Client: The target is an ADF-H domain-containing protein from Euteleostomi.

Target sequence: MASGVAVSDGVIKVFNDMKVRKSSTPGEVKKRKKAVLFCLSEDKKNIILEEGKEILVGDVGQTVDDPYATFVKMLPDKDCCYALYDATYETKKSKKEDLVFIFWAPETAPLKSKMIYASSKDVIKKKLTRIKHELQANCYEEVKDHFTLAEKLGGSAVISLEGKPL

Starting minibinder: DRMRDLLRGFDPRDPDFREFRRVMLRLNRQEGGRIALLFKGREEMREFFQEFREEPGLREHLRVAAARQ

Predicted structure:
């Protein structure tokens, strides 16, 4: 299709909800997404939310002990996806929270799929304004290591990730 | 440069390859060299070129994406 890929309103809405940290009640904070996956629609014309593939802030410390490890396990073995992960980390001076955009393109995914996702990535990135961090990963070994994420967030300045010392 | 290395061994007179090369180099530059990381080696690049040549929808998608710069 000559015009390429569009981003669904659902994806944009989720991003805005995750990015905007207005005054919120504790109940509202617990419903905020901690991690979410996106995929291309079957016809490859739209980037859409992956149904059933999310972690909520309220899940952390309840049903989800290690949210980053849980997020990595959600990544499909033989398909590409995009993701947003809301990382909580510390430096010596402060506790911080930043969104990370992830492009997951495992070696086991079809080449055509990897290229379609890679070439569509700029479309979604233009809609995700003010995102500071991006990670491309091609195998689980690359992303399983919390140090990989910490390096993207702030390098050697990061002393903990998701409440766990590095 | 890894992308240029992956694109070696093709017929430079093939007009399909000339377009493919231009598209792949531009996409890789747009992505800071990360497109090249999607390929294990030259054999996968040859396989992908065949798909590019045989699938007008894929060809058009990549051409548009390369032009969006």
């Amino acid at each position: 299709m000559a015009s390429g890929v569009a981003v669904s309103d659902g994806v944009i809405k989720v991003f805005n909800d995750m990015k905007v940290r207005k005054s919120s009640t504790p109940g509202e904070v617990k419903k905020r997404k901690k991690a979410v996956l996106f995929c291309l629609s079957e016809d490859k014309k739209n980037i859409i939310l992956e149904e059933g593939k999310e972690i909520l802030v309220g899940d952390v410390g309840q049903t989800v002990d290690d949210p980053y490890a849980t997020f990595v396990k959600m990544l499909p073995d033989k398909d590409c996806c995009y993701a947003l992960y809301d990382a909580t980390y510390e430096t010596k001076k402060s506790k911080k929270e930043d969104l990370v955009f992830i492009f997951w393109a495992p070696e086991t995914a079809p080449l055509k799929s990897k290229m379609i996702y890679a070439s569509s990535k700029d479309v979604i990135k233009k809609k995700l304004t003010r995102i500071k961090h991006e990670l491309q990963a091609n195998c689980y070994e690359e992303v399983k290591d919390h140090f990989t994420l910490a390096e993207k967030l702030g390098g050697s300045a990061v002393i903990s990730l998701e409440g766990k010392p590095l | 440069d890894r992308m240029r290395d992956l694109l070696r061994g093709f017929d430079p007179r093939d007009p399909d390859f000339r377009e493919f090369r231009r598209v792949m180099l531009r996409l890789n530059r747009q992505e800071g060299g990360r497109i090249a990381l999607l390929f294990k080696g030259r054999e996968e690049m040859r396989e992908f070129f065949q798909e590019f040549r045989e699938e007008p929808g894929l060809r058009e998608h990549l051409r548009v994406a390369a032009a969006r710069q």

All structures and binding effects discussed here are computed predictions, not experimental measurements.

In the first step, what does serine in place of the binder's His61 do?

Consultant: The predicted effect is negative. His61, in helix 5, hydrogen-bonds to the target's Ser119 and Ser120, whereas serine only grazes target Ser3. The salt bridge from binder Arg68 to target Asp122 also disappears. Serine is probably too short to reach the histidine's partners, so the starting design remains the running best.

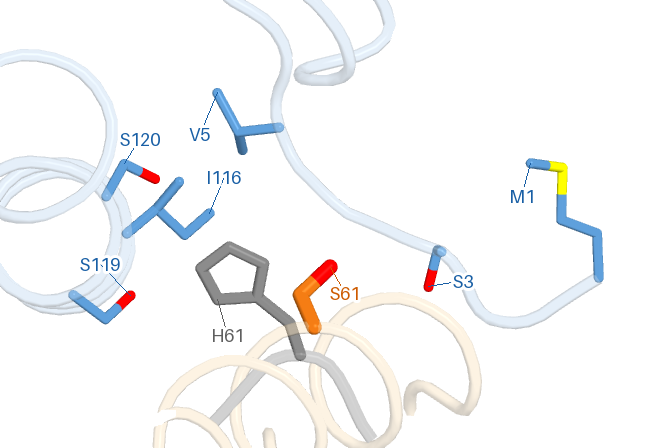
Serine in place of His61 near target Ile116, Ser119 and Ser120, with the old side chain gray, the new one orange and target residues blue. Here and below, any dashes link polar atoms that lie close in one sampled model; the text counts only contacts that most of the models share.

Client: What about threonine in place of Glu55, in a binder loop?

Consultant: That swap is predicted to be neutral. Glu55 rests against the target's Lys112 and forms a salt bridge with it, while uncharged threonine hardly reaches it. The charge pair therefore seems to contribute little, perhaps because water competes for both partners. With no gain, Glu55 stays.

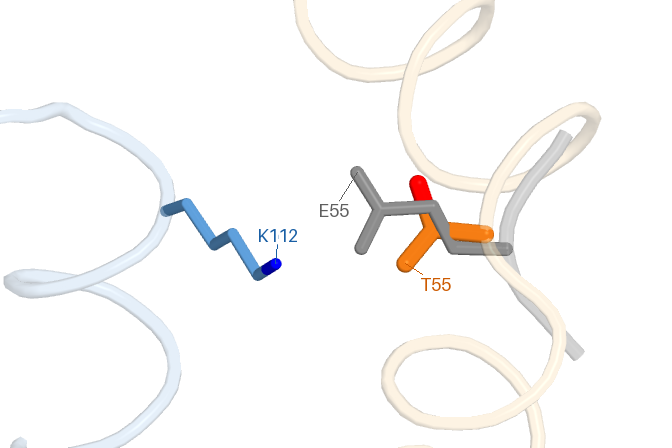
Threonine in place of Glu55, beside target Lys112.

Client: And tyrosine in place of Leu37, in the binder's helix 3?

Consultant: Little change is predicted, and leucine stays. Leu37 only brushes the target's Gln136 and Asn138, and tyrosine finds no lasting contact. Binder Arg34 loses its backbone hydrogen bond to target Gln136, while binder Glu31 no longer sits near the like-charged target Glu134. Those changes may offset each other.

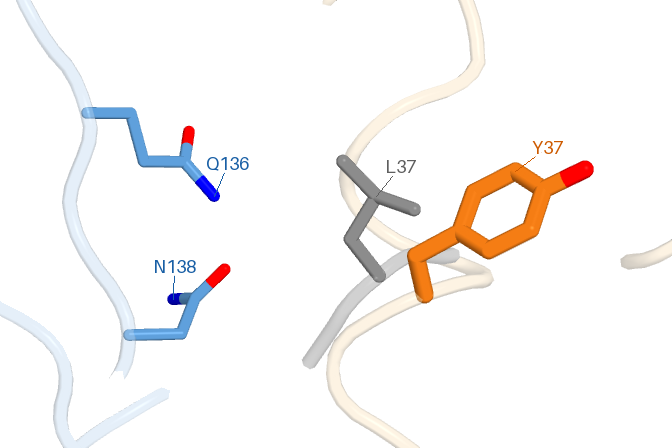
Tyrosine in place of Leu37, with target Gln136 and Asn138.

Client: How does aspartate in place of the binder's Gly57 fare?

Consultant: It is predicted to be neutral and is not kept. This helix 5 glycine lies just within reach of the target's Met1, and aspartate makes no persistent contact, so the added charge apparently has no partner.

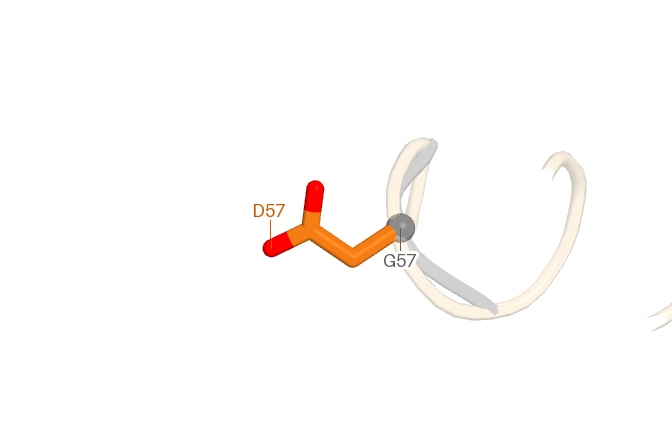
Aspartate in place of Gly57, with no target residue close enough to draw.

Client: The next step puts leucine in place of Met24, in the binder's helix 2. What follows?

Consultant: The predicted effect is negligible. Met24 lies against the target's Met115, and leucine, also hydrophobic but shorter, touches it only lightly. Loosening this contact seems tolerable, but brings no reason to replace the methionine.

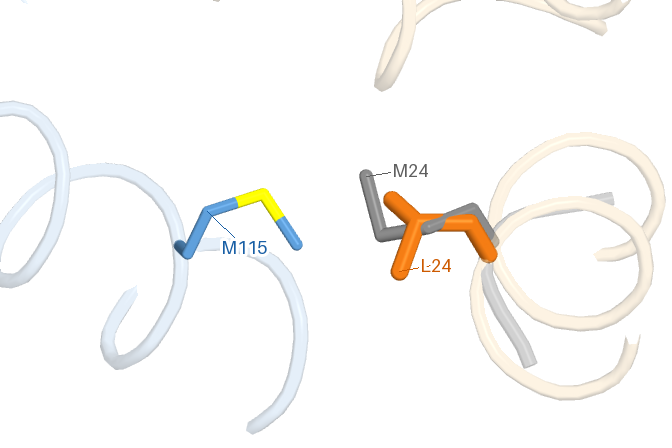
Leucine in place of Met24, beside target Met115.

Client: What happens with tyrosine in place of the binder's Val64?

Consultant: The prediction is neutral, so valine remains. From helix 5, Val64 skims the target's Ala2 and Ser3, and the larger ring settles against both. Chain ends are often flexible, which may explain why closer packing at the target's N-terminus earns nothing.

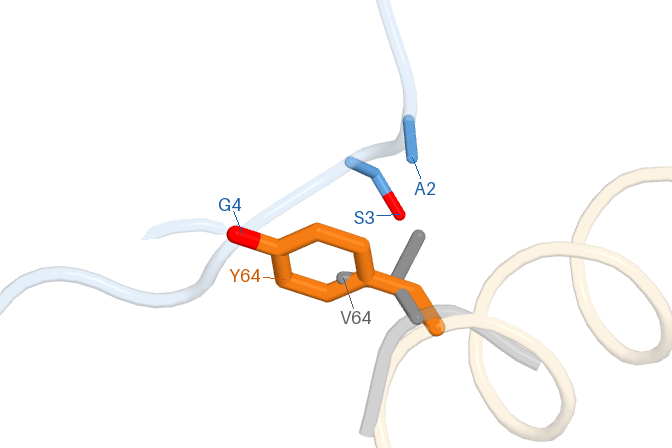
Tyrosine in place of Val64, with target Ala2, Ser3 and Gly4.

Client: And isoleucine in place of the binder's Met24?

Consultant: This too is predicted to be neutral. Like leucine, isoleucine keeps only a faint contact with target Met115, and binder Glu55 also stops resting against target Lys112. The position appears to accept several hydrophobic side chains of similar size. Met24 stays.

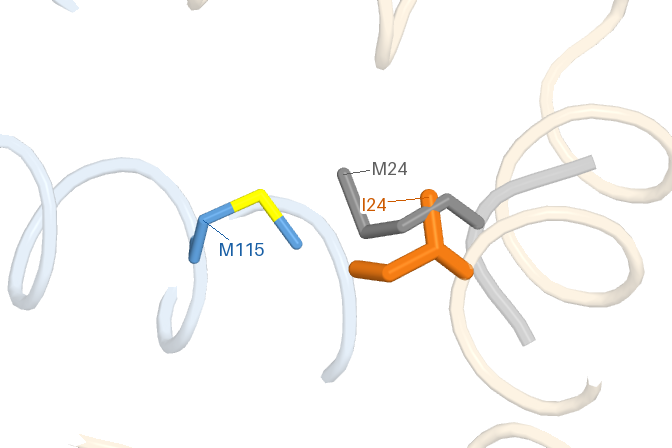
Isoleucine in place of Met24, beside target Met115.

Client: What does valine in place of Leu38 do in the binder's helix 3?

Consultant: It is predicted to be deleterious and is dropped. Leu38 lies against the target's Lys114 and makes a backbone hydrogen bond to it. Valine contacts target Lys114 and Met115 but lacks that bond, and binder Arg34 loses both its packing and its backbone hydrogen bond with target Gln136. A shorter side chain that branches near the backbone may seat this part of the helix differently.

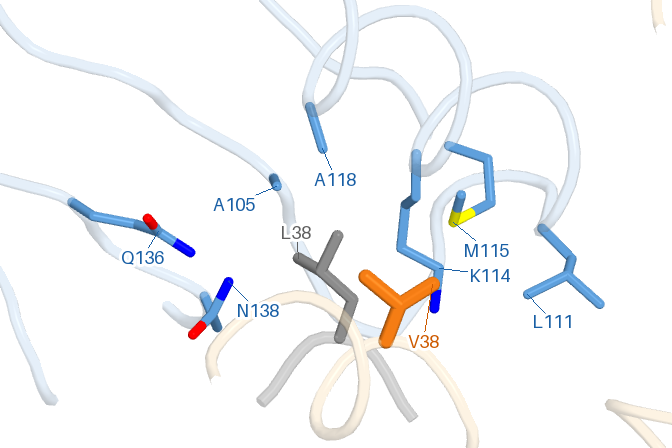
Valine in place of Leu38, among target residues including Lys114, Met115 and Gln136.

Client: How about tyrosine in place of Phe48, in the binder's helix 4?

Consultant: On this running best, the predicted effect is neutral. Phenylalanine meets the target's Met115, and tyrosine meets Leu111 as well. Meanwhile, packing is lost between binder Glu55 and target Lys112, and between binder Leu58 and target Ile116. Gains and losses may balance, and Phe48 is retained.

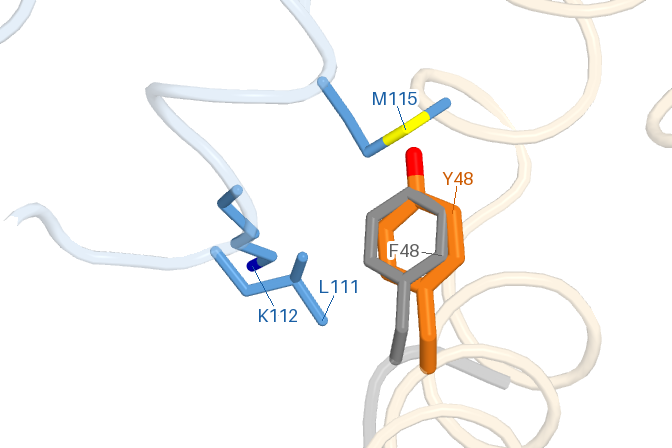
Tyrosine in place of Phe48, with target Leu111, Lys112 and Met115.

Client: In the same binder helix, what about methionine in place of Glu51?

Consultant: The predicted effect is positive, and Met51 joins the running best. The contacts do not explain why: both side chains only graze target Lys112, and binder Leu58 loses its packing against target Ile116. Possibly an uncharged, helix-friendly side chain sits more comfortably beside the hydrophobic interface.

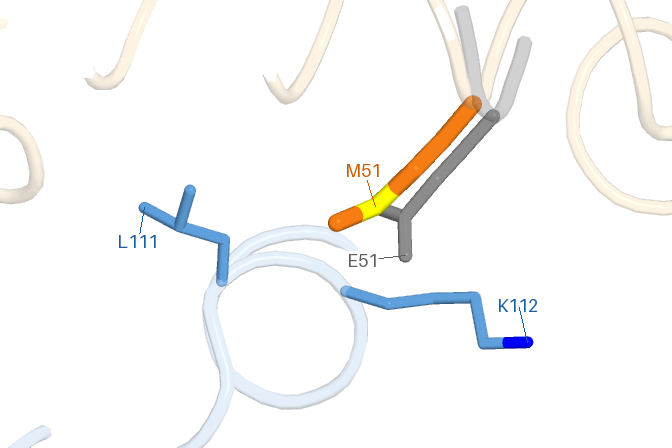
Methionine in place of Glu51, near target Leu111 and Lys112.

Client: What comes of valine in place of Ile35, in the binder's helix 3?

Consultant: That swap is predicted to be beneficial and is carried forward with Met51. Valine is a carbon smaller, yet preserves isoleucine's contact with target Met115, and binder Leu27 gains packing against target Ser119. The trimmed side chain may let neighboring helix 2 settle closer.

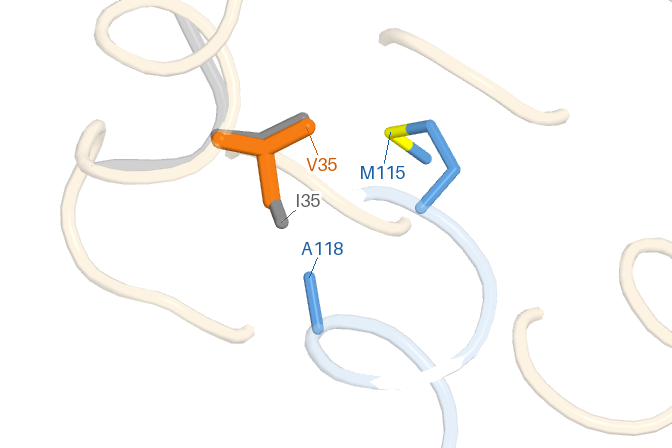
Valine in place of Ile35, with target Met115 and Ala118.

Client: And glutamine in place of the binder's Glu44?

Consultant: No real change is predicted, so this step is not adopted. Either residue reaches from helix 4 to lie against target Leu111, which suggests that this contact needs no charge. Binder Arg34 loses a salt bridge it makes with target Glu134 in the running best, at no evident net cost.

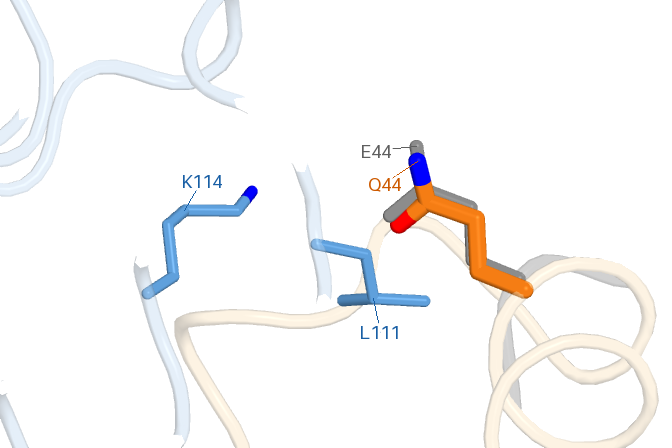
Glutamine in place of Glu44, near target Leu111 and Lys114.

Client: This step combines binder swaps: threonine in place of Met24, tyrosine in place of Leu58 and tyrosine in place of His61. What is the result?

Consultant: The predicted effect is strongly negative, and none is kept. Thr24 gives up the contact with target Met115, while Tyr58 covers target Lys112 and Ile116 as leucine does. Tyr61 trades a hydrogen bond to target Ser119 for one to Ser120 and leans on target Met1 and Ile116. Binder Leu27 also comes away from target Ser119, and binder Glu44 from target Leu111. Bulkier rings on helix 5 and a smaller residue on helix 2 may upset the fit, but no single swap can be blamed.

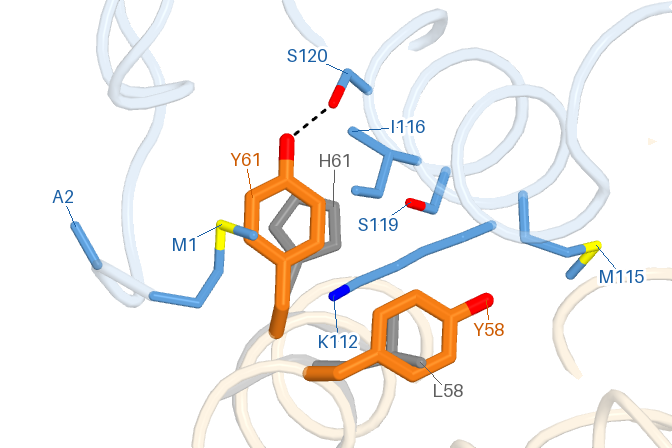
Tyrosines in place of Leu58 and His61, with target residues including Lys112, Ile116, Ser119 and Ser120.

Client: What does tyrosine in place of Phe48 do now that the binder carries Met51 and Val35?

Consultant: Here it is predicted to be strongly deleterious, so Phe48 stays. Both rings rest against target Leu111 and Met115, leaving the drop unexplained by contacts. Since the same swap is neutral in the starting design, the altered surroundings may leave less room or water for the hydroxyl. Tolerance in one sequence need not transfer to another.

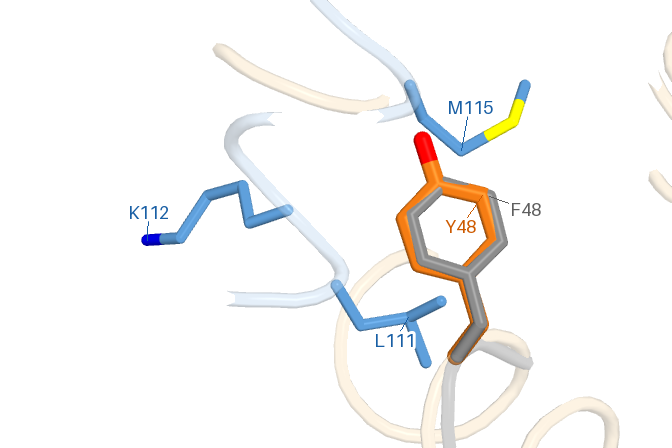
Tyrosine in place of Phe48, beside target Leu111, Lys112 and Met115.

Client: What if the binder has aspartate in place of Glu19, aspartate in place of Glu44 and glutamine in place of Glu47?

Consultant: Together they are predicted to be neutral, and the running best is unchanged. Position 19, in helix 2, has no stable target contact with either residue. In helix 4, Asp44 maintains the packing against target Leu111, and Gln47 brushes that leucine just as glutamate does. These conservative swaps seem to leave the interface much as it is.

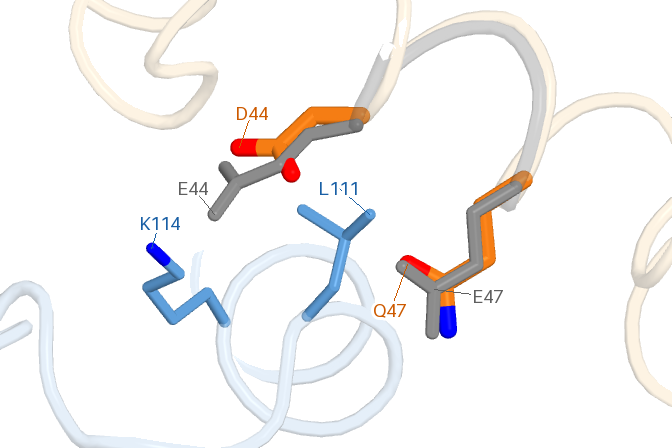
Aspartate in place of Glu44 and glutamine in place of Glu47, near target Leu111 and Lys114.

Client: And arginine in place of Gln30, lysine in place of Arg34 and glutamine in place of Glu44?

Consultant: The predicted effect is positive, and all three enter the running best. In the binder's helix 2, Gln30 has no lasting partner, whereas Arg30 lies against target Asp122, forms a salt bridge with it and hydrogen-bonds to the backbone of target Ser119.

Binder Lys34 keeps arginine's packing and backbone hydrogen bond with target Gln136. It loses the salt bridge to target Glu134, but also escapes the nearby positive charges of target Lys121 and Lys125. Binder Gln44 still meets target Leu111. Elsewhere, binder Gln69 gains a backbone hydrogen bond to target Lys126, and binder Met51 loses the packing it has by now against target Lys112.

Since Gln44 alone is neutral, better charge matching at positions 30 and 34 is a plausible cause, though neither swap is isolated.

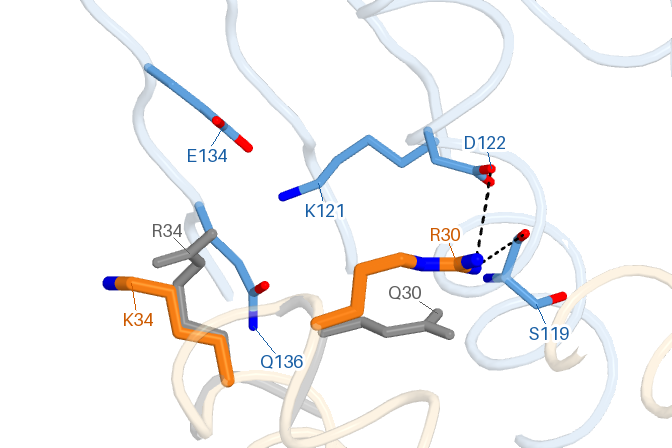
Arginine in place of Gln30 and lysine in place of Arg34, with target Ser119, Lys121, Asp122, Glu134 and Gln136.

Client: What about asparagine in place of the binder's Glu55?

Consultant: It is predicted to be neutral, and glutamate stays. The loop's salt bridge to target Lys112 gives way to a glancing contact. As with threonine, that pairing appears dispensable.

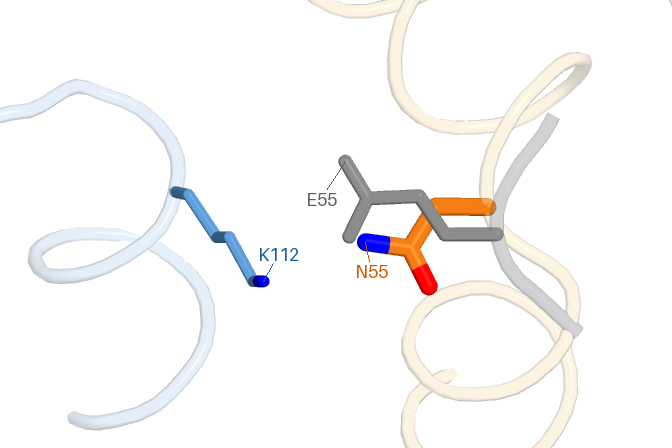
Asparagine in place of Glu55, beside target Lys112.

Client: Which design is best overall?

Consultant: The one carrying Arg30, Lys34, Val35, Gln44 and Met51. It is predicted to be far better than the start, and its interface is modelled with confidence.

Final sequence: DRMRDLLRGFDPRDPDFREFRRVMLRLNRREGGKVALLFKGREQMREFFQMFREEPGLREHLRVAAARQ

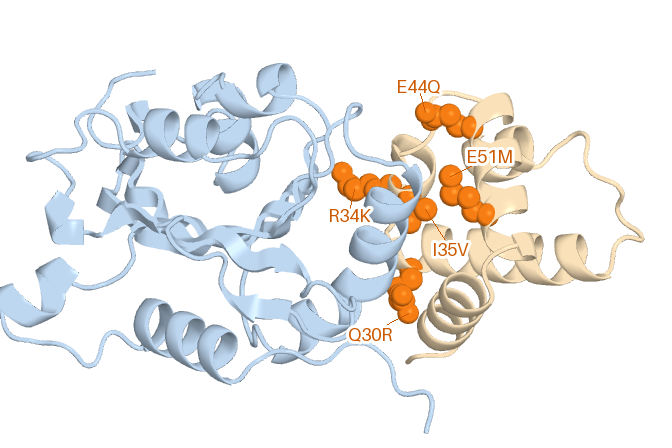
The final complex, with the target pale blue, the binder pale orange and side chains that differ from the start as orange spheres.

Client: What does this target want from a binder?

Consultant: The predictions favor hydrophobic cover for the target's Leu111, Met115 and Ile116, supplied by binder Met24, Val35, Phe39, Phe48 and Leu58. Valine is preferred to isoleucine at 35, and methionine to glutamate at nearby 51, while 24 accepts leucine or isoleucine.

Around that patch, they favor side chains with suitable reach: binder His61 hydrogen-bonding to target Ser119 and Ser120, binder Leu27 against target Ser119, and binder Leu38 against target Lys114. The favored design also sets its positive Arg30 and Arg68 by target Asp122, and its Lys34 by target Gln136. Binder positions 37, 44, 55, 57 and 64 tolerate the swaps tried.

The predictions argue against serine at 61, valine at 38, and threonine at 24 combined with tyrosines at 58 and 61. Once Val35 and Met51 are present, they strongly favor keeping phenylalanine over tyrosine at 48.